The target is a cytochrome b5 heme-binding domain-containing protein from Eutetramitia.

Target sequence: MEQQQATDLSNQPIPDVYFTMEDLAQHKGENDLPIWIGCNGLIFQVSEEKREMYAPGAGYSVFAGTDATRALAKSSLNAEDLQPYGSLEGLTEKELKTLKQWEDFYKKRYVIVGKIKL

Starting nanobody, numbered sequentially along the chain: QVQLVESGGGLVQAGGSLKVSCAASGRKFLFSSVAWFRQAPGKEREFVSGITFLGEIEYADSVKGRFTISRDNTKNTVSLQMDSLKPEDTAVYYCAAPSGLSDDLGSPRSASYWGQGTQVTVSS

Modelled complex:
């Protein structure tokens, strides 16, 4: 039986393409569209094998189709922690370290589709 | 703070099977990666298997093909199904978790939280 091969995407290019928050909101996985997650200025496309974790009603659904920077930094599933979108203001050193860990975790696993235009 | 509690240990004959479980109490299980370590008398703790919060799995070479790790996000548990057990698998089995999003689940120094352990004894 052939084992699934892990692909490390850490060295992937970062496209110089910008998407708005409205564009992100179109990528919650509706109509078979990809699921996008905003993190620290970058937009990641969730891989097909992990899609179900971010689908409506799933544990990470709060991160789908939005700028999740602050919620990720805070390790929070509360939608109120998403705002203000993209801002690092008031984050502690520990929260900034957590955000960097999420960014690195996503860079290794998900394709970067562009950057967030705020 | 996260509390980890192991269960399911016991005595089993060589060639048999046993399932140990790790229950996580505390709020952020969906952000928790969990690893199993074991410690035989007179030895250091060694990595057995780990599973990230995204479900990515790693096994030590000595257990690959015999042990299966899984996580259940609805019950907040991580389980280790141990098949084809050998006397050298005898140990106290600990579940452990890092405080952050570590990709290095194989190092006991990366773990910040430890359970109290469950004894697994494999007789010949």
């Amino acid at each position: 039986m052939e084992q699934q091969q892990a692909t490390d995407l850490s060295n992937q290019p970062i496209p110089d393409v910008y998407f708005t928050m409205e564009d992100l909101a179109q990528h919650k996985g509706e109509n078979d569209l990809p699921i996008w997650i905003g993190c620290n200025g970058l937009i990641f496309q969730v891989s097909e094998e992990k899609r179900e974790m971010y689908a409506p009603g799933a544990g990470y659904s709060v991160f789908a189709g939005t700028d999740a920077t602050r919620a990720l930094a805070k390790s929070s599933l509360n939608a109120e922690d998403l705002q203000p979108y993209g801002s690092l203001e008031g984050l502690t050193e520990k929260e900034l370290k957590t955000l960097k860990q999420w960014e690195d975790f996503y860079k290794k696993r998900y394709v970067i589709v562009g950057k967030i235009k705020l | 703070q996260v509390q980890l509690v192991e269960s399911g240990g016991g005595l089993v004959q060589a060639g048999g099977s046993l399932k140990v479980s790790c229950a996580a109490s505390g709020r952020k299980f969906l952000f928790s990666s969990v690893a199993w370590f074991r410690q035989a008398p007179g030895k250091e703790r060694e990595f057995v298997s780990g599973i990230t919060f995204l479900g990515e799995i790693e096994y030590a070479d000595s257990v690959k093909g015999r042990f299966t790790i899984s996580r259940d996000n609805t019950k907040n548990t991580v389980s280790l199904q141990m098949d084809s057990l050998k006397p050298e698998d005898t140990a106290v089995y600990y579940c452990a978790a890092p405080s952050g999003l570590s990709d290095d689940l194989g190092s006991p120094r990366s773990a910040s939280y430890w359970g109290q352990g469950t004894q697994v004894t494999v007789s010949s």

All structures and effects on binding here are computed, not measured, and reflect how a structure prediction model judged each interface.

## Arginine at position 31

The first variant changed the binder's phenylalanine 31 to arginine, and predicted affinity was lower. In CDR1, Phe31 had nestled among the target's Phe63, Ser75, Ser76, Leu77 and Trp102. With arginine, the binder could not be placed reliably, perhaps because this largely hydrophobic pocket offered little to compensate a buried charge.

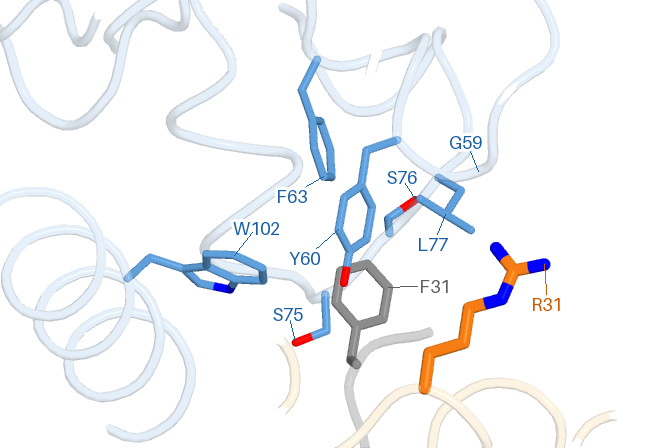
Phenylalanine 31 to arginine near target Phe63, Leu77 and Trp102, with the old side chain gray, the new one orange and target residues blue. These views use one predicted model apiece and draw its polar contacts as dashes; the discussion ignores those that don't recur across predictions.

## Tyrosine at position 53

Changing phenylalanine 53 to tyrosine in CDR2 was predicted to be deleterious. The original ring lay against Trp102 and Phe105 on a target helix, whereas the variant had no dependable binding mode. The added hydroxyl may have been hard to accommodate against those aromatic side chains.

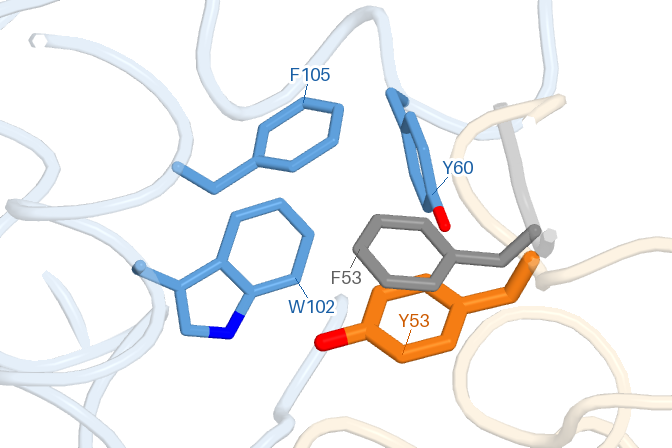
Phenylalanine 53 to tyrosine, with target Tyr60, Trp102 and Phe105.

## Tyrosine at position 31

With phenylalanine 31 changed to tyrosine, the modelled interface deteriorated. Keeping an aromatic ring was not enough to preserve a well-defined complex. The pocket around the target's Phe63 and Trp102 plausibly had neither room nor a partner for the hydroxyl.

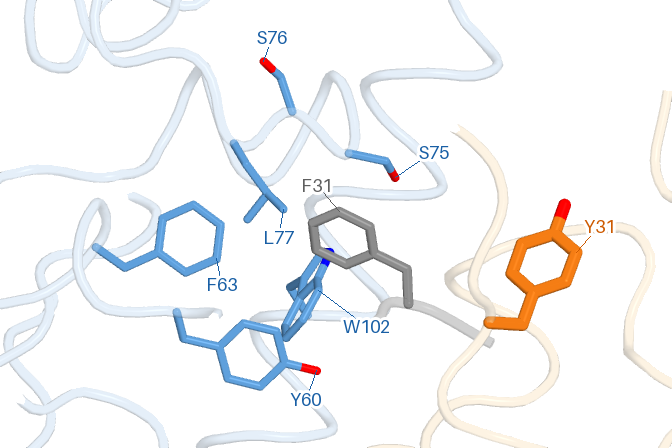
Phenylalanine 31 to tyrosine, with target Phe63, Leu77 and Trp102.

## Phenylalanine at position 101

In CDR3, leucine 101 to phenylalanine lowered predicted affinity. The leucine had rested on the target's Gln101 and Trp102, and its replacement left the binder's position uncertain. Both residues are hydrophobic, so the bulk and flat shape of the ring were the likelier problem.

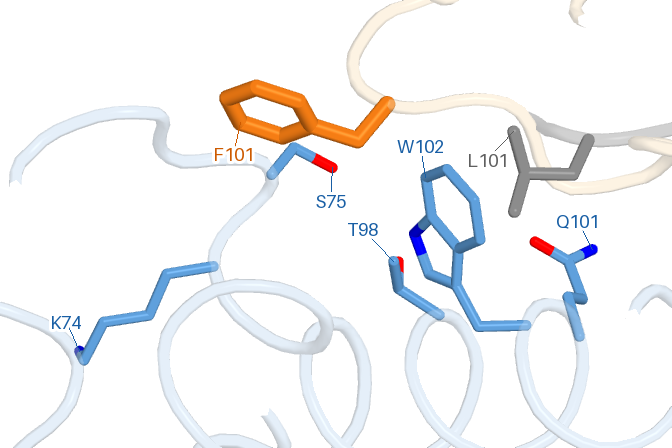
Leucine 101 to phenylalanine, with target Thr98, Gln101 and Trp102.

## Methionine at position 30

The edit of leucine 30 to methionine was predicted to be neutral. Like leucine, this CDR1 methionine touched the target's Gly59 and Leu77 and made a backbone hydrogen bond to Tyr60. It also leaned on Tyr60, but the extra contact brought no evident gain, and the working design kept leucine.

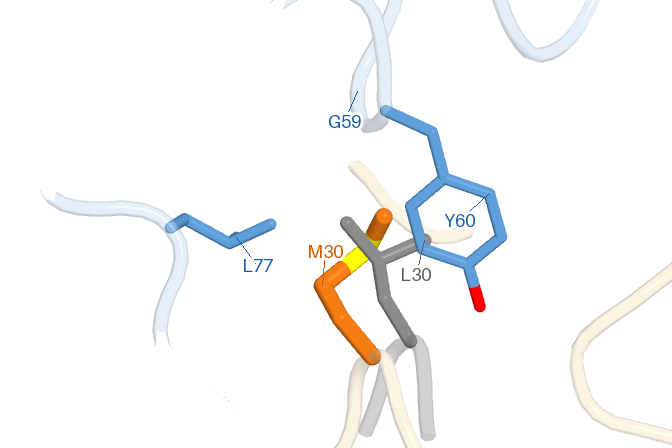
Leucine 30 to methionine, with target Gly59, Tyr60 and Leu77.

## Asparagine at position 31

Predicted affinity fell when phenylalanine 31 was changed to asparagine. No trustworthy arrangement replaced the ring's packing on the target's Phe63, Leu77 and Trp102. A small amide would be expected to shed water on entering that pocket while gaining little in return.

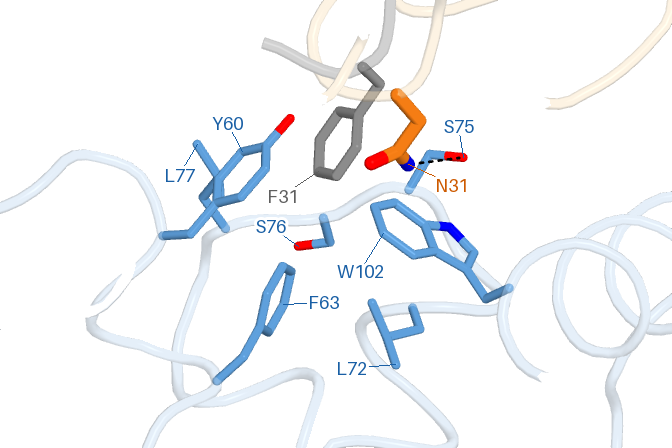
Asparagine in place of phenylalanine 31, beside target Phe63, Ser75 and Trp102.

## Serine at position 52

Threonine 52 to serine, in CDR2, was predicted to be deleterious. Thr52 had made no consistent contact with the target, yet removing its methyl group left the complex poorly defined. The contacts did not explain this, though an effect on the loop's shape was possible.

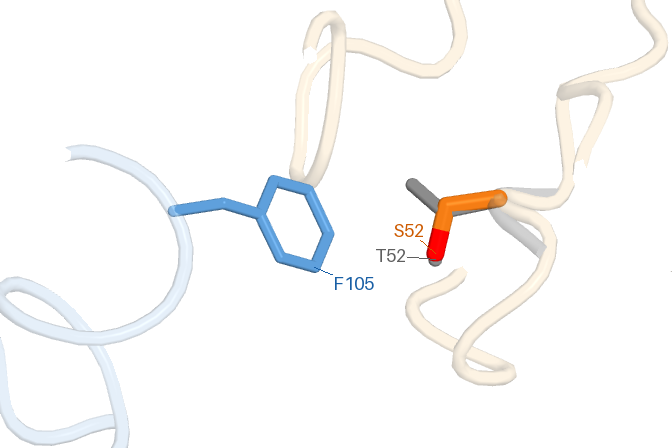
Threonine 52 to serine, with target Phe105.

## Threonine at position 31

The modelled interface deteriorated on changing phenylalanine 31 to threonine. The binder no longer docked convincingly. Short, partly polar and branched next to the backbone, threonine was probably a poor substitute for the ring that had reached the target's Phe63 and Trp102.

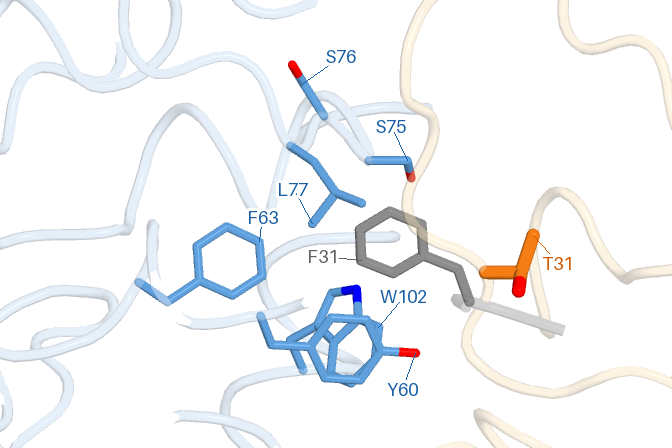
Threonine in place of phenylalanine 31, beside target Phe63, Leu77 and Trp102.

## Methionine at position 56

Changing glutamate 56 to methionine gave lower predicted affinity. This CDR2 glutamate had both lain against the target's Arg109 and formed a salt bridge with it. Methionine offers similar reach without the charge, and the variant's uncertain placement suggested that the charge mattered.

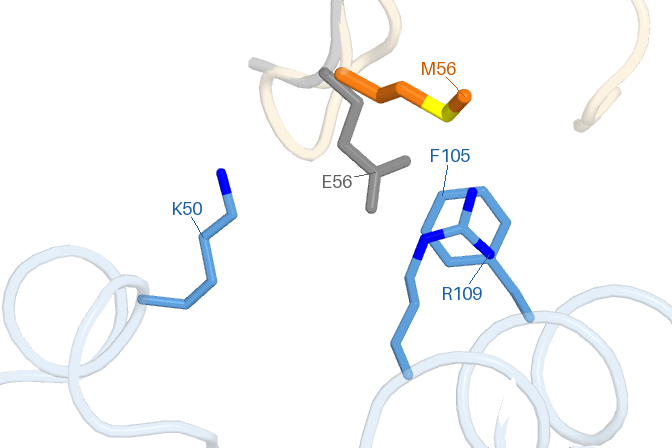
Glutamate 56 to methionine, with target Lys50, Phe105 and Arg109.

## Proline at position 103

Aspartate 103 to proline was predicted to be deleterious. From CDR3, the aspartate had formed salt bridges with the target's Lys108 and Arg109, and no reliable complex emerged without it. Proline both removed the charge and constrained the backbone, so either could have been responsible.

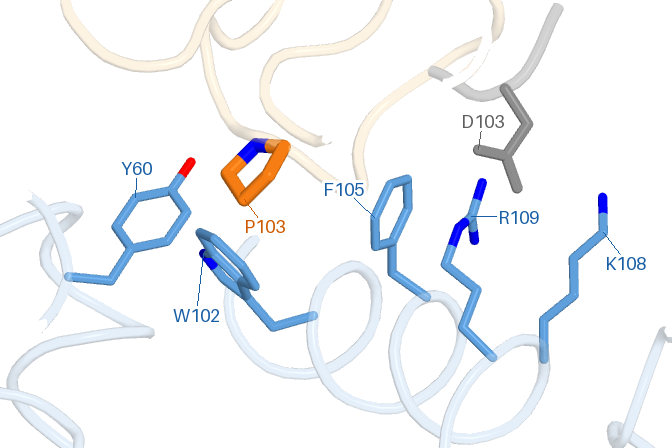
Aspartate 103 to proline, with target Phe105, Lys108 and Arg109.

## Alanine at position 103

Predicted affinity was also lower for aspartate 103 to alanine. The binder's placement was again doubtful, although alanine imposes none of proline's backbone restrictions. The simplest reading of both variants was that the target's Lys108 and Arg109 needed their acidic partner. The starting sequence remained the working design.

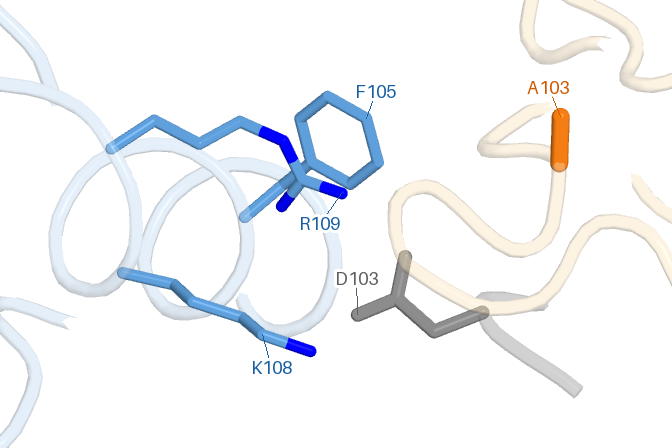
Aspartate 103 to alanine, with target Lys108 and Arg109.

## Leucine at position 31

With phenylalanine 31 changed to leucine, the modelled interface improved, and this variant became the working design. The binder shifted, so that Leu31 only grazed the target's Tyr60 instead of filling the old pocket. Binder Arg27 gained a salt bridge to target Asp81, Lys28 a backbone-to-backbone hydrogen bond with target Leu77, and Phe29 a contact with target Ser75.

In exchange, binder Leu30 gave up its contact with Gly59 and its hydrogen bond to Tyr60, and binder Leu54 left the target's Met53. Leucine was the only wholly nonpolar replacement tried here, but the gain seemed to come from the rearrangement more than from its own packing.

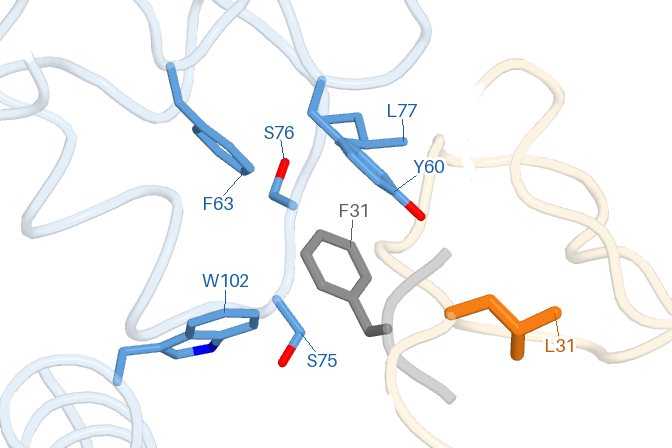
Phenylalanine 31 to leucine, with target Tyr60, Phe63 and Trp102.

## Isoleucine at position 30

On this new background, leucine 30 to isoleucine lowered predicted affinity. After the shift, Leu30 had occupied much of the pocket, touching the target's Tyr60, Phe63, Ser75, Leu77 and Trp102, with a backbone-to-backbone hydrogen bond to Ser75. Isoleucine gave no credible complex. Since methionine had been tolerated, albeit in the earlier arrangement, branching next to the backbone may have been the difficulty.

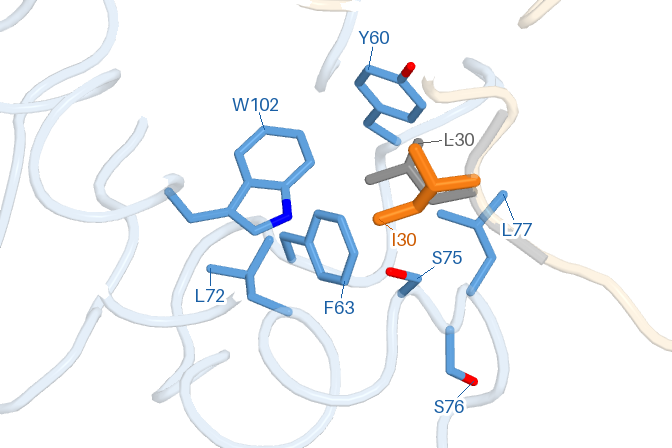
Leucine 30 to isoleucine, with target Tyr60, Phe63, Leu77 and Trp102.

## Proline at position 53

Phenylalanine 53 to proline made predicted affinity much higher, and the edit was carried forward. Phe53 had been touching the target's Met53, Tyr60, Trp102 and Phe105. Proline kept the packing on Trp102 and Phe105, and its backbone accepted a hydrogen bond from Tyr60.

The binder shifted again. Its Leu30 recovered the Gly59 contact and the Tyr60 hydrogen bond, and Leu31 reached the target's Phe63, while the contacts recently gained by Arg27, Lys28 and Phe29 disappeared. A compact, rigid residue probably let CDR2 sit more snugly against the helix, which would also fit the poor showing of the larger tyrosine.

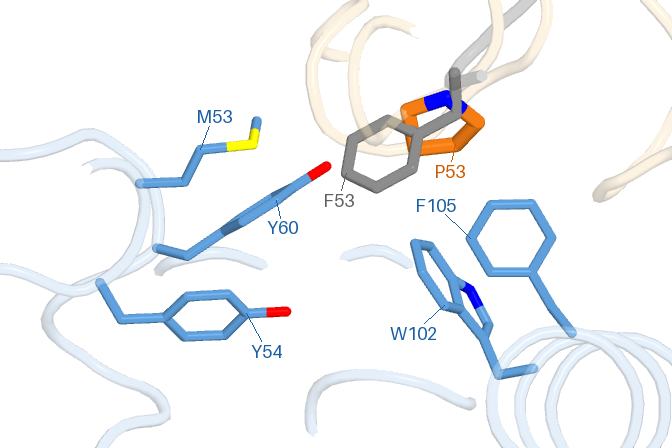
Phenylalanine 53 to proline, with target Tyr60, Trp102 and Phe105.

## Proline at position 101

The edit of leucine 101 to proline was predicted to be beneficial and joined the working design. Proline preserved leucine's packing on the target's Gln101, Trp102 and Phe105. The backbone hydrogen bond to Gln101 was lost at this position but appeared at the neighbouring binder Gly100, and binder Arg27 came to rest on target Ser75. Proline may have stiffened CDR3 in a shape that suited the helix.

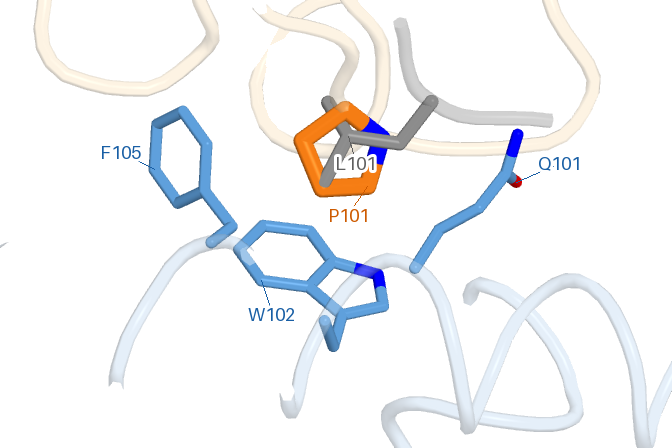
Leucine 101 to proline, with target Gln101, Trp102 and Phe105.

## Proline at position 28

Predicted affinity was essentially unchanged by lysine 28 to proline. Either residue at this CDR1 position touched the target's Leu77, suggesting that the contact did not need lysine's charge. A new backbone hydrogen bond from binder Ser99 to target Thr98 brought no clear advantage, and the working design retained lysine.

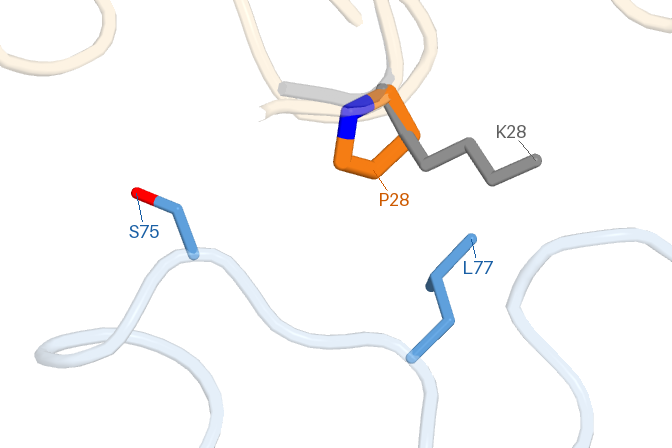
Lysine 28 to proline, with target Ser75 and Leu77.

## Tyrosine at position 101

When proline 101 was changed to tyrosine, the modelled interface deteriorated sharply, and the edit was discarded. Tyrosine made a backbone hydrogen bond to the target's Gln101 but lay against Lys94, abandoning proline's packing on Gln101, Trp102 and Phe105. Binder Arg27 also lost touch with target Ser75. As with phenylalanine earlier, an aromatic ring appeared too large for this site.

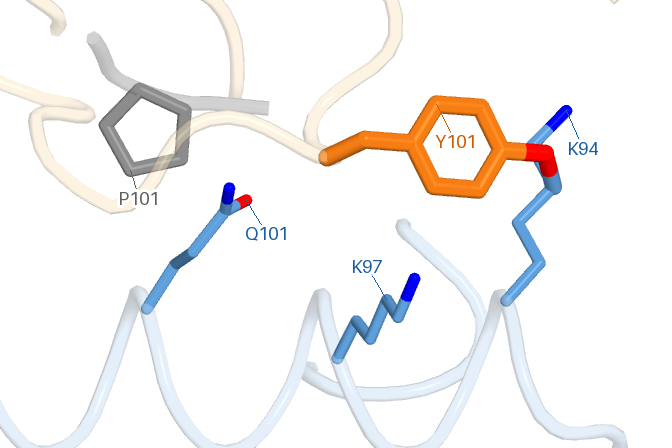
Proline 101 to tyrosine, with target Lys94, Lys97 and Gln101.

## What the predictions favor

The best design combined phenylalanine 31 to leucine, phenylalanine 53 to proline and leucine 101 to proline. Its interface was modelled with confidence, and its predicted affinity was much higher than at the start.

Final sequence: QVQLVESGGGLVQAGGSLKVSCAASGRKFLLSSVAWFRQAPGKEREFVSGITPLGEIEYADSVKGRFTISRDNTKNTVSLQMDSLKPEDTAVYYCAAPSGPSDDLGSPRSASYWGQGTQVTVSS

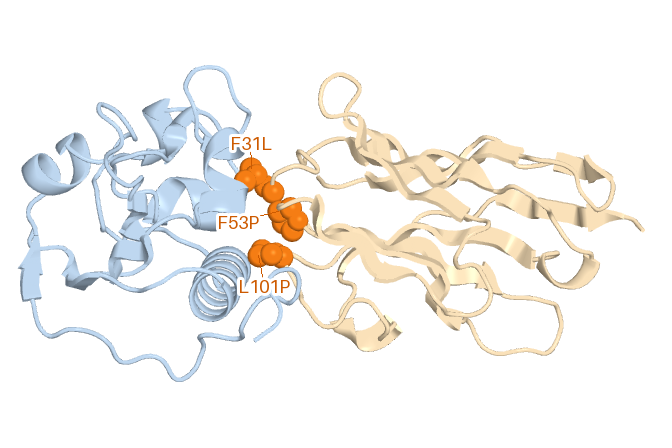
The whole final complex, with the target pale blue, the binder pale orange and side chains that differ from the start as orange spheres.

The predictions favored compact, nonpolar side chains against the target's aromatic surface. Binder Leu31 ultimately filled the pocket formed by Phe63, Ser75, Ser76, Leu77 and Trp102, while Pro53 and Pro101 both lay on Trp102 and Phe105. Alongside them, binder Leu30 and Leu54 packed on the target's Tyr60 and made backbone hydrogen bonds to Tyr60 and Lys50, respectively. The acidic residues at binder positions 56 and 103 were best kept to meet the target's Arg109 and, for Asp103, Lys108 as well. Threonine was preferred to serine at 52, where it finally touched target Phe105.

Binder position 28 tolerated proline, and position 30 methionine. The changes to avoid, by these predictions, were polar or charged side chains at 31, isoleucine at 30, tyrosine at 53, aromatic rings at 101 and the loss of either acidic residue.